# Side-chain swaps in an antibody Fv modelled against a SLAP domain-containing protein

The target was a SLAP domain-containing protein from *Lactobacillus delbrueckii*.

Target sequence: MLKKVLQAGYNSFISASNVDGTTRTLKKNAYVYKKSKGKAVRYKNSVLKQNSQQQTYGSAVSIKGKKYYIIGVGKYIAKSDFK

Starting Fv, numbered sequentially along each chain: VH: EVQLQESGPSLVKPSQTLSLTCSVTGDPVTLEDWSWIRKFPGNKLEYMGYIDFRGKTGYHPSLKSRISITRDTSKNQYYLQLNSVTTEDTATYYCASETGPVWGAGTTVTVSS VL: DIVLTQSPATLSVTPGDSVSLSCRASQSVDDELHWYQQKSHESPRLLIKYASELNSGIPSRFSGSGSGTDFTLSINSVETEDFGMYFCQQVYGEIYTFGGGTKLEIK

The predicted pose of the binder on its target:
């Protein structure tokens, strides 16, 4: 899903206006999630540290009613973990 | 769409280092997770390790002392380096994206004196 | 490390038979299990992802079921192009693992 969104520049990832990313700062340690059958599940025990910066792509998306930012192909961080 | 192609030597001598390249088209290598997988004679598959979208790696415990996976963002490639090979490393080596997954065609490497 | 045990090792059938292949995990992997077909001299072909989701372009005679530790790949009315190796792969742990494979061969 994210791959298609990142490539939605209609033939190229680079032509999508939001693929340059937005730099955001984490207000607490955050898990990285992947999407499995419509649910957010932990990705490989990956944790990003409080106060670190992370590129996000596009607007927040909803997974089972919770908001997430896209940070890579099929990778998500909860919006609530950012400042 | 994502396409992957392996390249490298087909023959490596024991104790040498095996080096393979995966050339990626369709996705920037920095936005996806990439893996190396090999198939031994006898049809057994082994997930060797990965490099994720942030550049973090993880390796199969049996290979951890001699494997390295790296990437080059300017060439949109990622690499396998396997040190101190033996004949037991003879296999077909595949690169793959993790979020499809999509697999390369594979390259056969024989380790022989 | 999560061990996947596939059974049977070899399954001999006549085209038109319906078959089930088993994959058992040494610990729960929830539904994070993929099924592949691999024919001689080809890359693995993804059939089923996340235990039960049919991959795009895969014939509907293939289906997957199970969760936790016990998983099944079913082929309804085997066709001649279905003969080959079948592998399960868990994508739950830090390092993924594959089952030992089931060979589907003509009787």
């Amino acid at each position: 899903m994210l791959k298609k969104v990142l490539q939605a520049g209609y033939n190229s990832f680079i032509s999508a206006s939001n693929v340059d990313g937005t730099t955001r700062t984490l207000k607490k340690n955050a898990y990285v999630y992947k999407k499995s059958k419509g649910k957010a599940v932990r990705y490989k025990n990956s944790v990003l540290k409080q106060n670190s910066q992370q590129q996000t792509y596009g607007s927040a998306v909803s997974i089972k009613g919770k908001k997430y930012y896209i940070i890579g192909v099929g990778k998500y961080i909860a919006k609530s973990d950012f400042k | 769409e994502v396409q992957l192609q392996e390249s490298g030597p087909s023959l490596v001598k024991p104790s040498q280092t095996l080096s393979l390249t995966c050339s990626v088209t369709g996705d920037p290598v920095t936005l996806e997770d990439w893996s190396w997988i090999r198939k031994f004679p006898g049809n057994k598959l082994e997930y060797m390790g990965y490099i994720d979208f942030r550049g973090k790696t993880g390796y199969h415990p049996s290979l951890k002392s001699r494997i390295s996976i790296t990437r080059d963002t300017s060439k949109n490639q990622y690499y396998l380096q396997l040190n101190s090979v033996t004949t037991e490393d003879t296999a077909t080596y595949y690169c793959a994206s993790e979020t499809g997954p999509v697999w390369g065609a594979g390259t056969t490497v024989t380790v022989s004196s | 490390d999560i061990v996947l045990t596939q059974s049977p090792a070899t399954l001999s059938v006549t085209p038109g038979d319906s078959v089930s292949l088993s994959c058992r995990a040494s610990q729960s992997v929830d539904d994070e299990l993929h099924w592949y077909q691999q024919k001689s001299h080809e890359s693995p072909r993804l059939l089923i992802k996340y235990a039960s989701e049919l991959n795009s372009g895969i014939p509907s005679r293939f289906s997957g079921s199970g969760s936790g530790t016990d998983f099944t790949l079913s082929i309804n009315s085997v066709e001649t192009e279905d003969f080959g190796m079948y592998f399960c792969q868990q994508v739950y742990g830090e390092i993924y693992t594959f089952g030992g494979g089931t060979k589907l061969e003509i009787k």

Nothing was measured experimentally; all structures and binding effects were computational predictions.

## Round 1: VL E32Y

VL Glu32, in CDR-L1, formed a salt bridge with target Lys34. The predicted binding call for E32Y was a loss. Tyrosine packed against target Lys34 and Val41, but the pose shifted and other contacts broke, including hydrogen bonds to target Ser46 and Lys34. The ring apparently could not replace the charge pair.

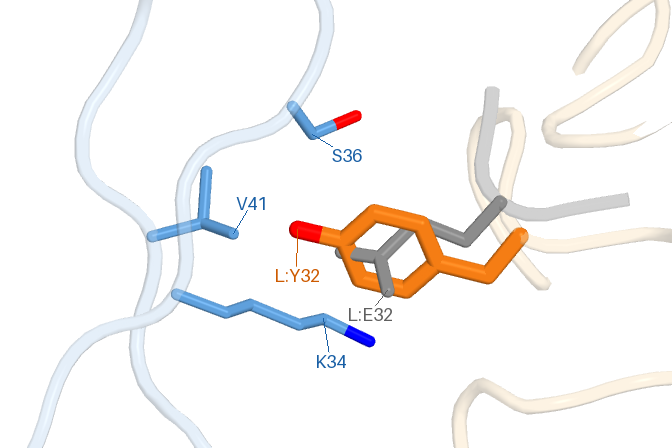
VL E32Y beside target Lys34, Ser36 and Val41, with the old side chain gray, the new one orange and target residues blue. Here and below, any dashes link polar atoms that lie close in one sampled model; the description keeps to bonds found in a majority of the models.

## Round 2: VH Y50W

VH Tyr50, in CDR-H2, lay against target Lys44. The Y50W variant was predicted to bind less avidly than the baseline. No reliable pose emerged, so crowding by the larger ring remained a conjecture.

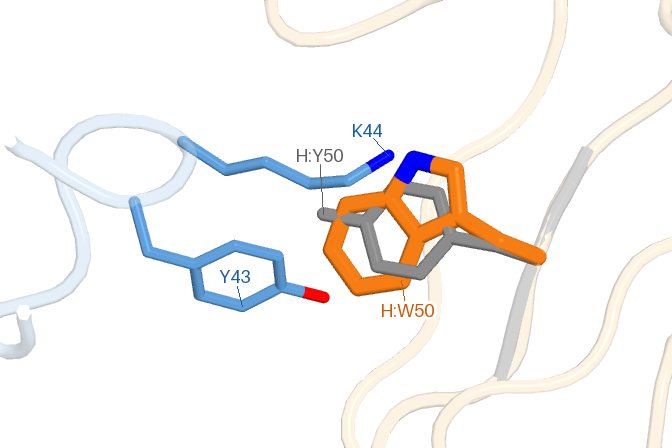
VH Y50W laid onto the baseline pose, with target Tyr43 and Lys44.

## Round 3: VH R54D

VH Arg54, in CDR-H2, hydrogen-bonded to target Ser46 and packed against Leu48. In silico, R54D looked like a large downgrade. The variant could not be placed with confidence; a short, acidic side chain plausibly reached neither partner.

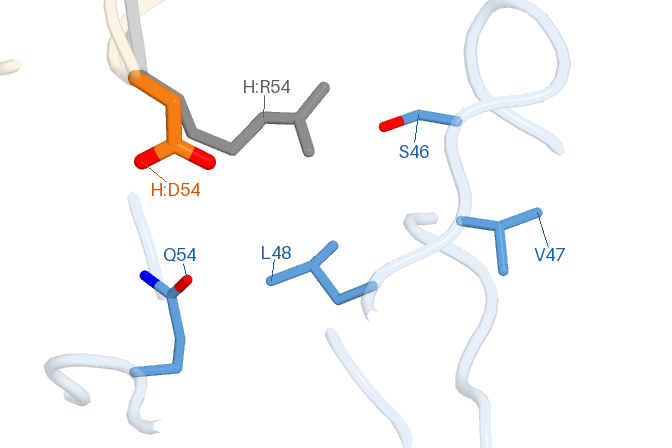
VH R54D laid onto the baseline pose, with target Ser46, Val47, Leu48 and Gln54.

## Round 4: VL Y96F

VL Tyr96, in CDR-L3, rested against target Lys44. The computed call for Y96F was essentially no change. Phenylalanine kept that contact, suggesting that the ring mattered more than the hydroxyl. VH Thr99 also gained contacts with target Tyr10 and Lys75, but the swap was not retained.

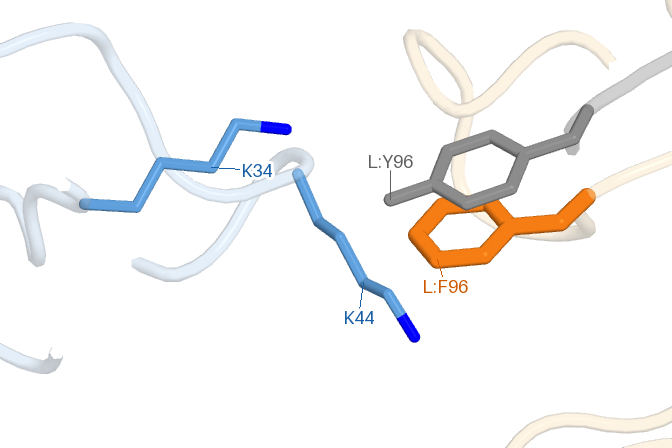
VL Y96F with target Lys34 and Lys44.

## Round 5: VH L31P, D33G and D52P

In CDR-H1, VH Leu31 packed against target Tyr57 and shared a backbone hydrogen bond with Val73, while VH Asp33 engaged target Tyr43 and Lys75. VH Asp52, in CDR-H2, also touched that tyrosine. The triple variant was expected to bind far less avidly than the baseline. Its pose was unresolved. Proline lacks a backbone hydrogen-bond donor and glycine cannot form a salt bridge, but no single swap could be blamed.

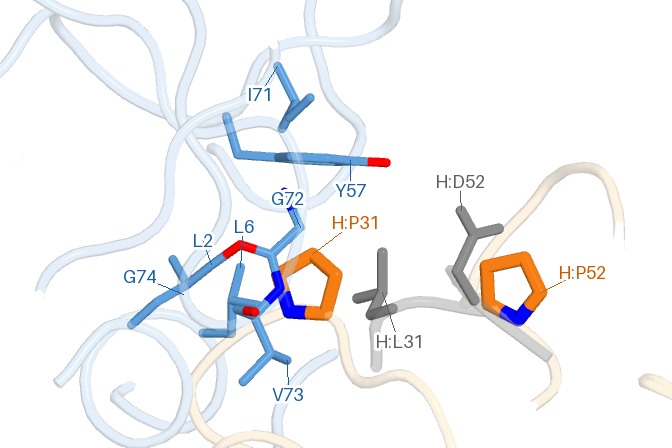
VH L31P and D52P laid onto the baseline pose, with target Tyr57, Ile71 and Val73 among the residues drawn.

## Round 6: VH P28V

VH Pro28, in CDR-H1, had no stable contact with the target. In silico, P28V looked neutral. Valine only grazed target Ile14 and Val19, probably too lightly to matter, and proline stayed.

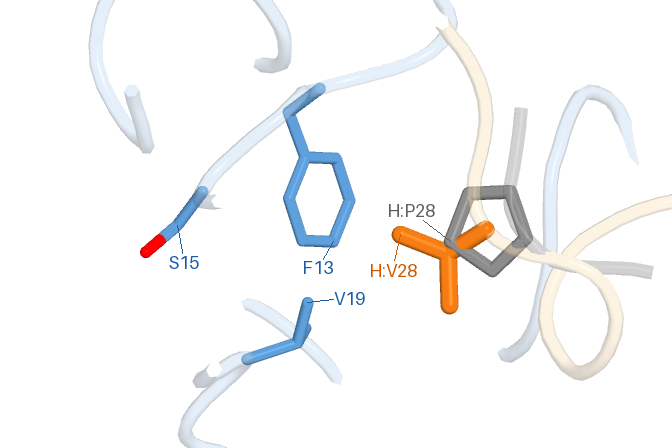
VH P28V with target Phe13, Ser15 and Val19.

## Round 7: VH E32N

VH Glu32, in CDR-H1, packed against target Val73. The predicted call for E32N was a gain, and the variant became the baseline. Asparagine kept that packing, while VL Asp31 stopped packing against target Lys37. The contacts did not explain the gain, although a neutral amide may sit more easily beside valine than a carboxylate does.

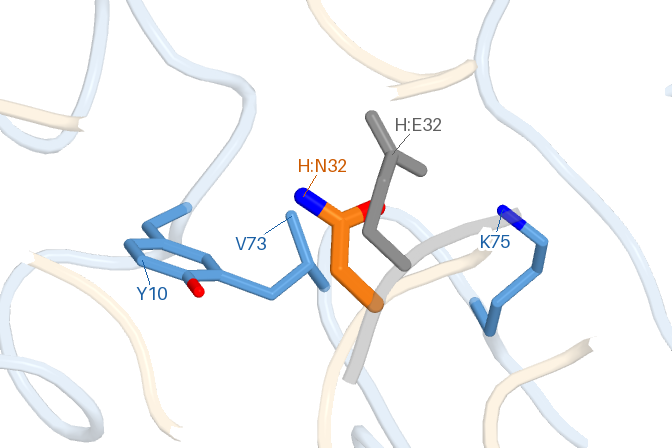
VH E32N with target Tyr10, Val73 and Lys75.

## Round 8: VL E32K

VL Glu32 still paired with target Lys34. The E32K variant was predicted to bind far less avidly than the baseline. The new lysine merely brushed target Ser36; VL Tyr50 lost its packing and VL Val91 its backbone hydrogen bond. Repulsion from target Lys34 was the likely cause.

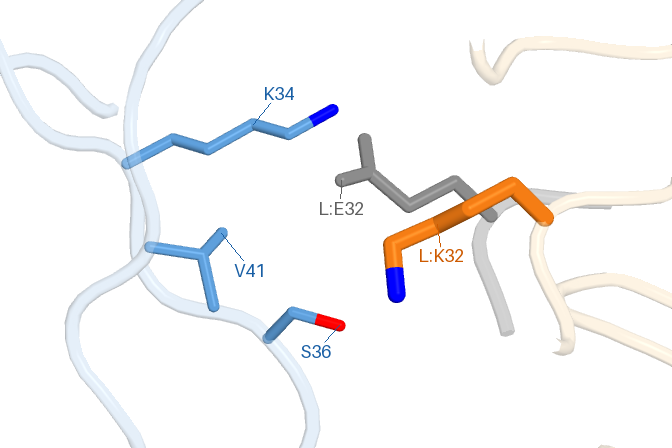
VL E32K with target Lys34, Ser36 and Val41.

## Round 9: VH D52W and F53Y, VL Y96L

VH Asp52 lightly touched target Tyr43, VH Phe53 packed against target Val32, Ile71 and Lys75, and VL Tyr96 lay on target Lys44. In silico, the combination looked like a downgrade.

Tryptophan spread across target Val32, Tyr43, Ser46 and Leu48, the new tyrosine traded target Val32 for a hydrogen bond to Gln54, and leucine scarcely reached target Lys44. The pose moved, and VH Arg54 switched from target Ser46 to Gln54. Added bulk may have displaced the loop, though the swaps were not separated.

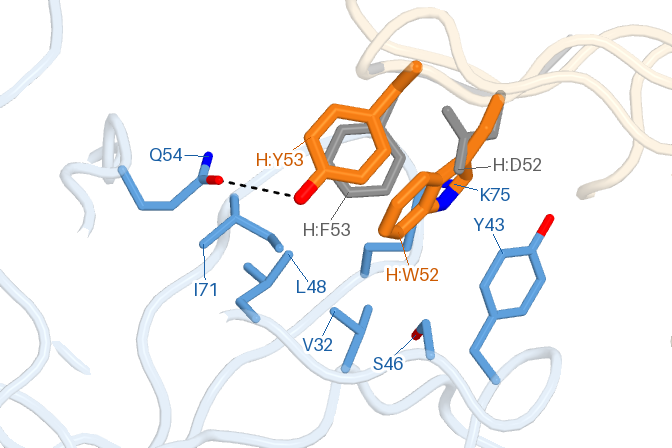
VH F53Y and D52W with target Val32, Tyr43, Ser46, Leu48, Gln54, Ile71 and Lys75.

## Round 10: VH N32E, R54N and E98D

VH Asn32 touched target Val73, VH Arg54 held target Ser46 and Leu48, and VH Glu98, in CDR-H3, paired with target Lys44. The computed call for these swaps was a loss.

The restored glutamate still touched target Val73, asparagine bonded to target Gln54 instead of arginine's partners, and aspartate hardly reached target Lys44. Undoing round 7 and shortening the two other side chains could each have contributed.

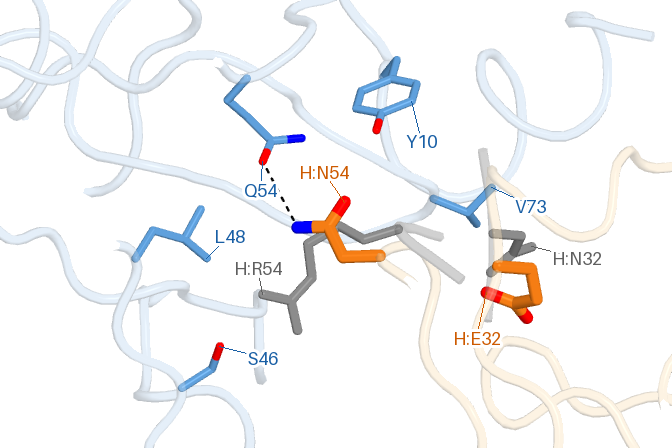
VH R54N and N32E with target Tyr10, Ser46, Leu48, Gln54 and Val73.

## Round 11: VH G100M, VL E32M and Y96N

VH Gly100, in CDR-H3, made no lasting target contact, whereas VL Glu32 and Tyr96 met target Lys34 and Lys44, respectively. This variant was expected to bind less avidly than the baseline.

VH Met100 found no steady partner, VL Met32 packed against target Lys34 without a charge pair, and VL Asn96 only skimmed target Lys44. The pose shifted, and VL Asp31 lost its salt bridge. Either VL swap could have been responsible.

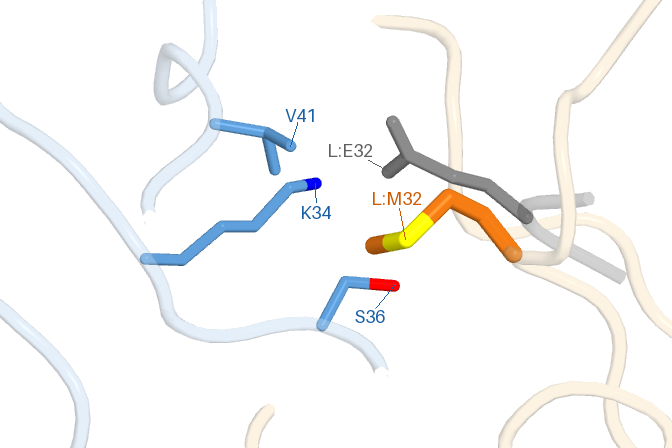
VL E32M with target Lys34, Ser36 and Val41.

## Round 12: VL Y96D

The ring of VL Tyr96 lay against target Lys44. In silico, Y96D looked like a large downgrade. Aspartate formed a salt bridge with the lysine, but VH Glu98 lost its own, and VL Tyr50 left target Ser36. The swap seemingly sacrificed the ring merely to relocate a charge pair.

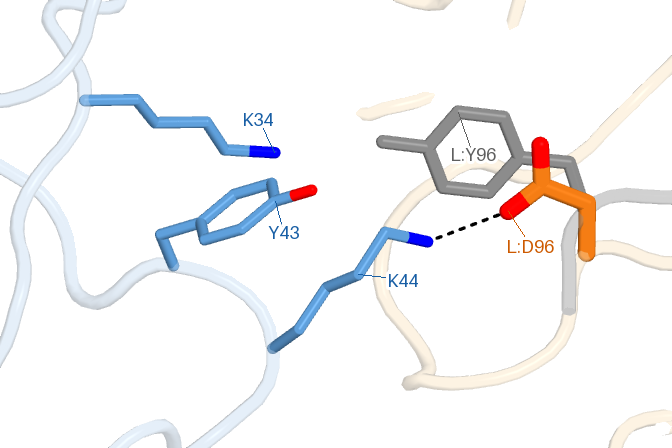
VL Y96D with target Lys34, Tyr43 and Lys44.

## Round 13: VL Y96Q

Glutamine was next tried in place of VL Tyr96, against target Lys44. The predicted call was a loss. The amide made only marginal contact. Since only phenylalanine had matched tyrosine, the lysine's aliphatic chain appeared to favor an aromatic face.

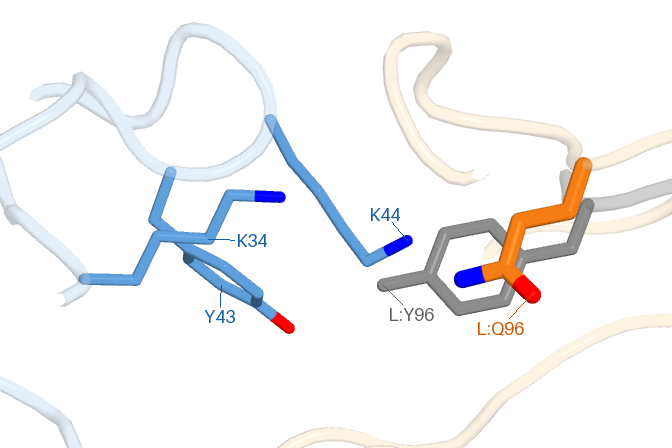
VL Y96Q with target Lys34, Tyr43 and Lys44.

## Round 14: VL D31Y

VL Asp31, in CDR-L1, formed a salt bridge with target Lys37. The D31Y variant was predicted to bind more avidly and became the baseline. Tyrosine packed against the lysine, and VL Glu32 gained a hydrogen bond to target Ser36, although VL Tyr50 lost its backbone bond to target Lys37. Covering this loop lysine may have been worth more than pairing its charge from this position.

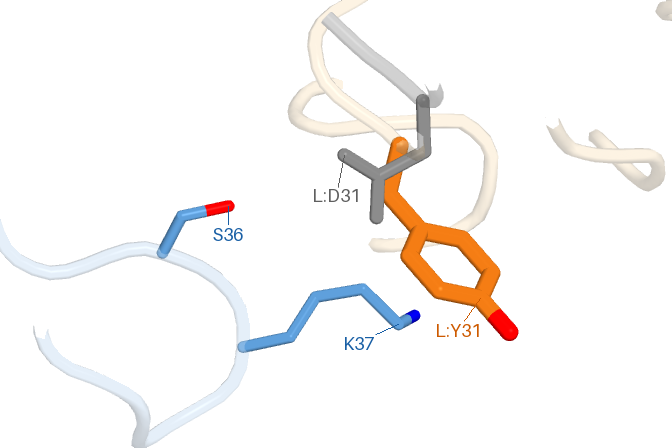
VL D31Y with target Ser36 and Lys37.

## Round 15: VH R54Q

VH Arg54 still contacted target Ser46 and Leu48. In silico, R54Q looked about even with the baseline, and arginine stayed. Glutamine kept the leucine packing and hydrogen-bonded to target Gln54, while VL Tyr96 gained a bond to target Lys44. Set against aspartate and asparagine, this suggested that reach and hydrogen bonding mattered more than positive charge.

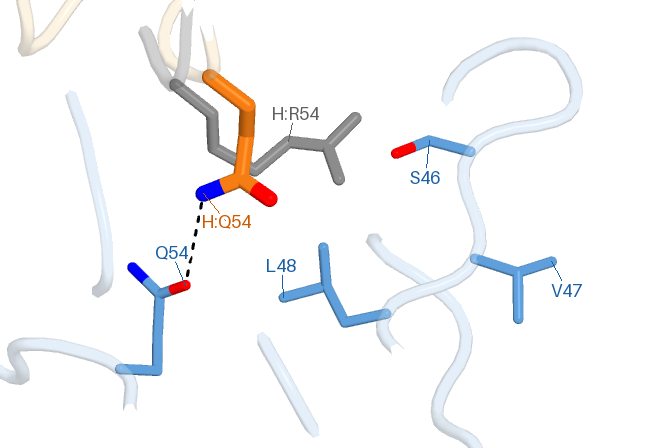
VH R54Q with target Ser46, Val47, Leu48 and Gln54.

## Round 16: VH T30R and E98D, VL S52D

VH Thr30, in CDR-H1, had no consistent target contact. VH Glu98 engaged target Tyr43 and Lys44, and VL Ser52, in CDR-L2, hydrogen-bonded to target Lys37. The computed call was a gain, and all three swaps were carried forward.

VH Arg30 bonded to the backbone of target Val19, and VL Asp52 formed a salt bridge with target Lys37. VH Asp98 lost steady contact, and VH Thr99 lost hydrogen bonds to target Val73 and Lys75. The new interactions may have outweighed these losses, but none was tested alone.

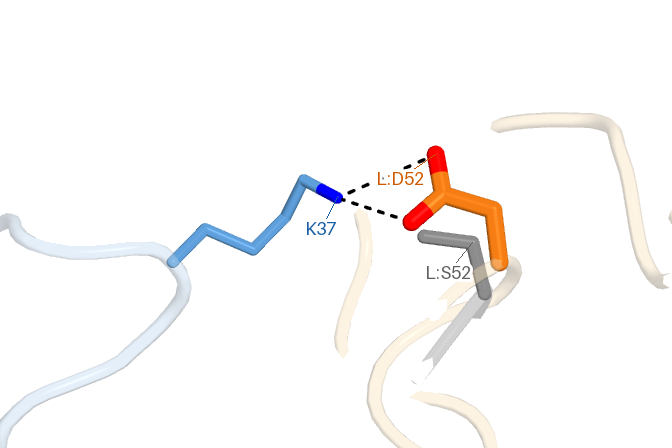
VL S52D with target Lys37.

## The resulting design

The best design carried VH T30R, E32N and E98D with VL D31Y and S52D. It was predicted to bind far better than the starting Fv, with moderate confidence in the modelled interface.

Final Fv: VH: EVQLQESGPSLVKPSQTLSLTCSVTGDPVRLNDWSWIRKFPGNKLEYMGYIDFRGKTGYHPSLKSRISITRDTSKNQYYLQLNSVTTEDTATYYCASDTGPVWGAGTTVTVSS VL: DIVLTQSPATLSVTPGDSVSLSCRASQSVDYELHWYQQKSHESPRLLIKYADELNSGIPSRFSGSGSGTDFTLSINSVETEDFGMYFCQQVYGEIYTFGGGTKLEIK

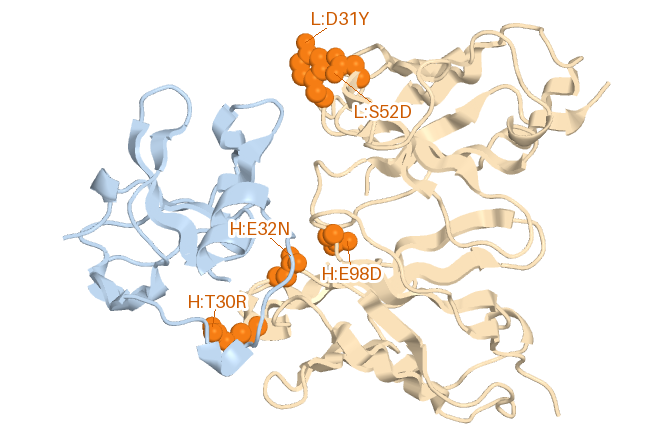
The final complex, with the target pale blue, the binder pale orange and side chains that differ from the start as orange spheres.

## What the predictions favored

The target's lysines called for different partners. Lys34 favored an acid at VL 32, Lys44 an aromatic ring at VL 96, and Lys37 a tyrosine at VL 31, joined in the best design by an aspartate at VL 52. Target Leu48 and its polar neighbors suited a long hydrogen-bonding side chain at VH 54, either arginine or glutamine. Beside target Val73, asparagine was preferred to glutamate at VH 32.

VH Leu31, Asp33, Asp52 and Phe53 held the surface around target Tyr43, Tyr57, Ile71 and Lys75, and VH Arg30 reached target Val19, but these positions were varied only in combination.

The predictions argued against removing or reversing the charge at VL 32, losing the ring at VL 96, enlarging VH Tyr50 to tryptophan, placing aspartate at VH 54, and introducing prolines and glycine together into the contacting VH loops.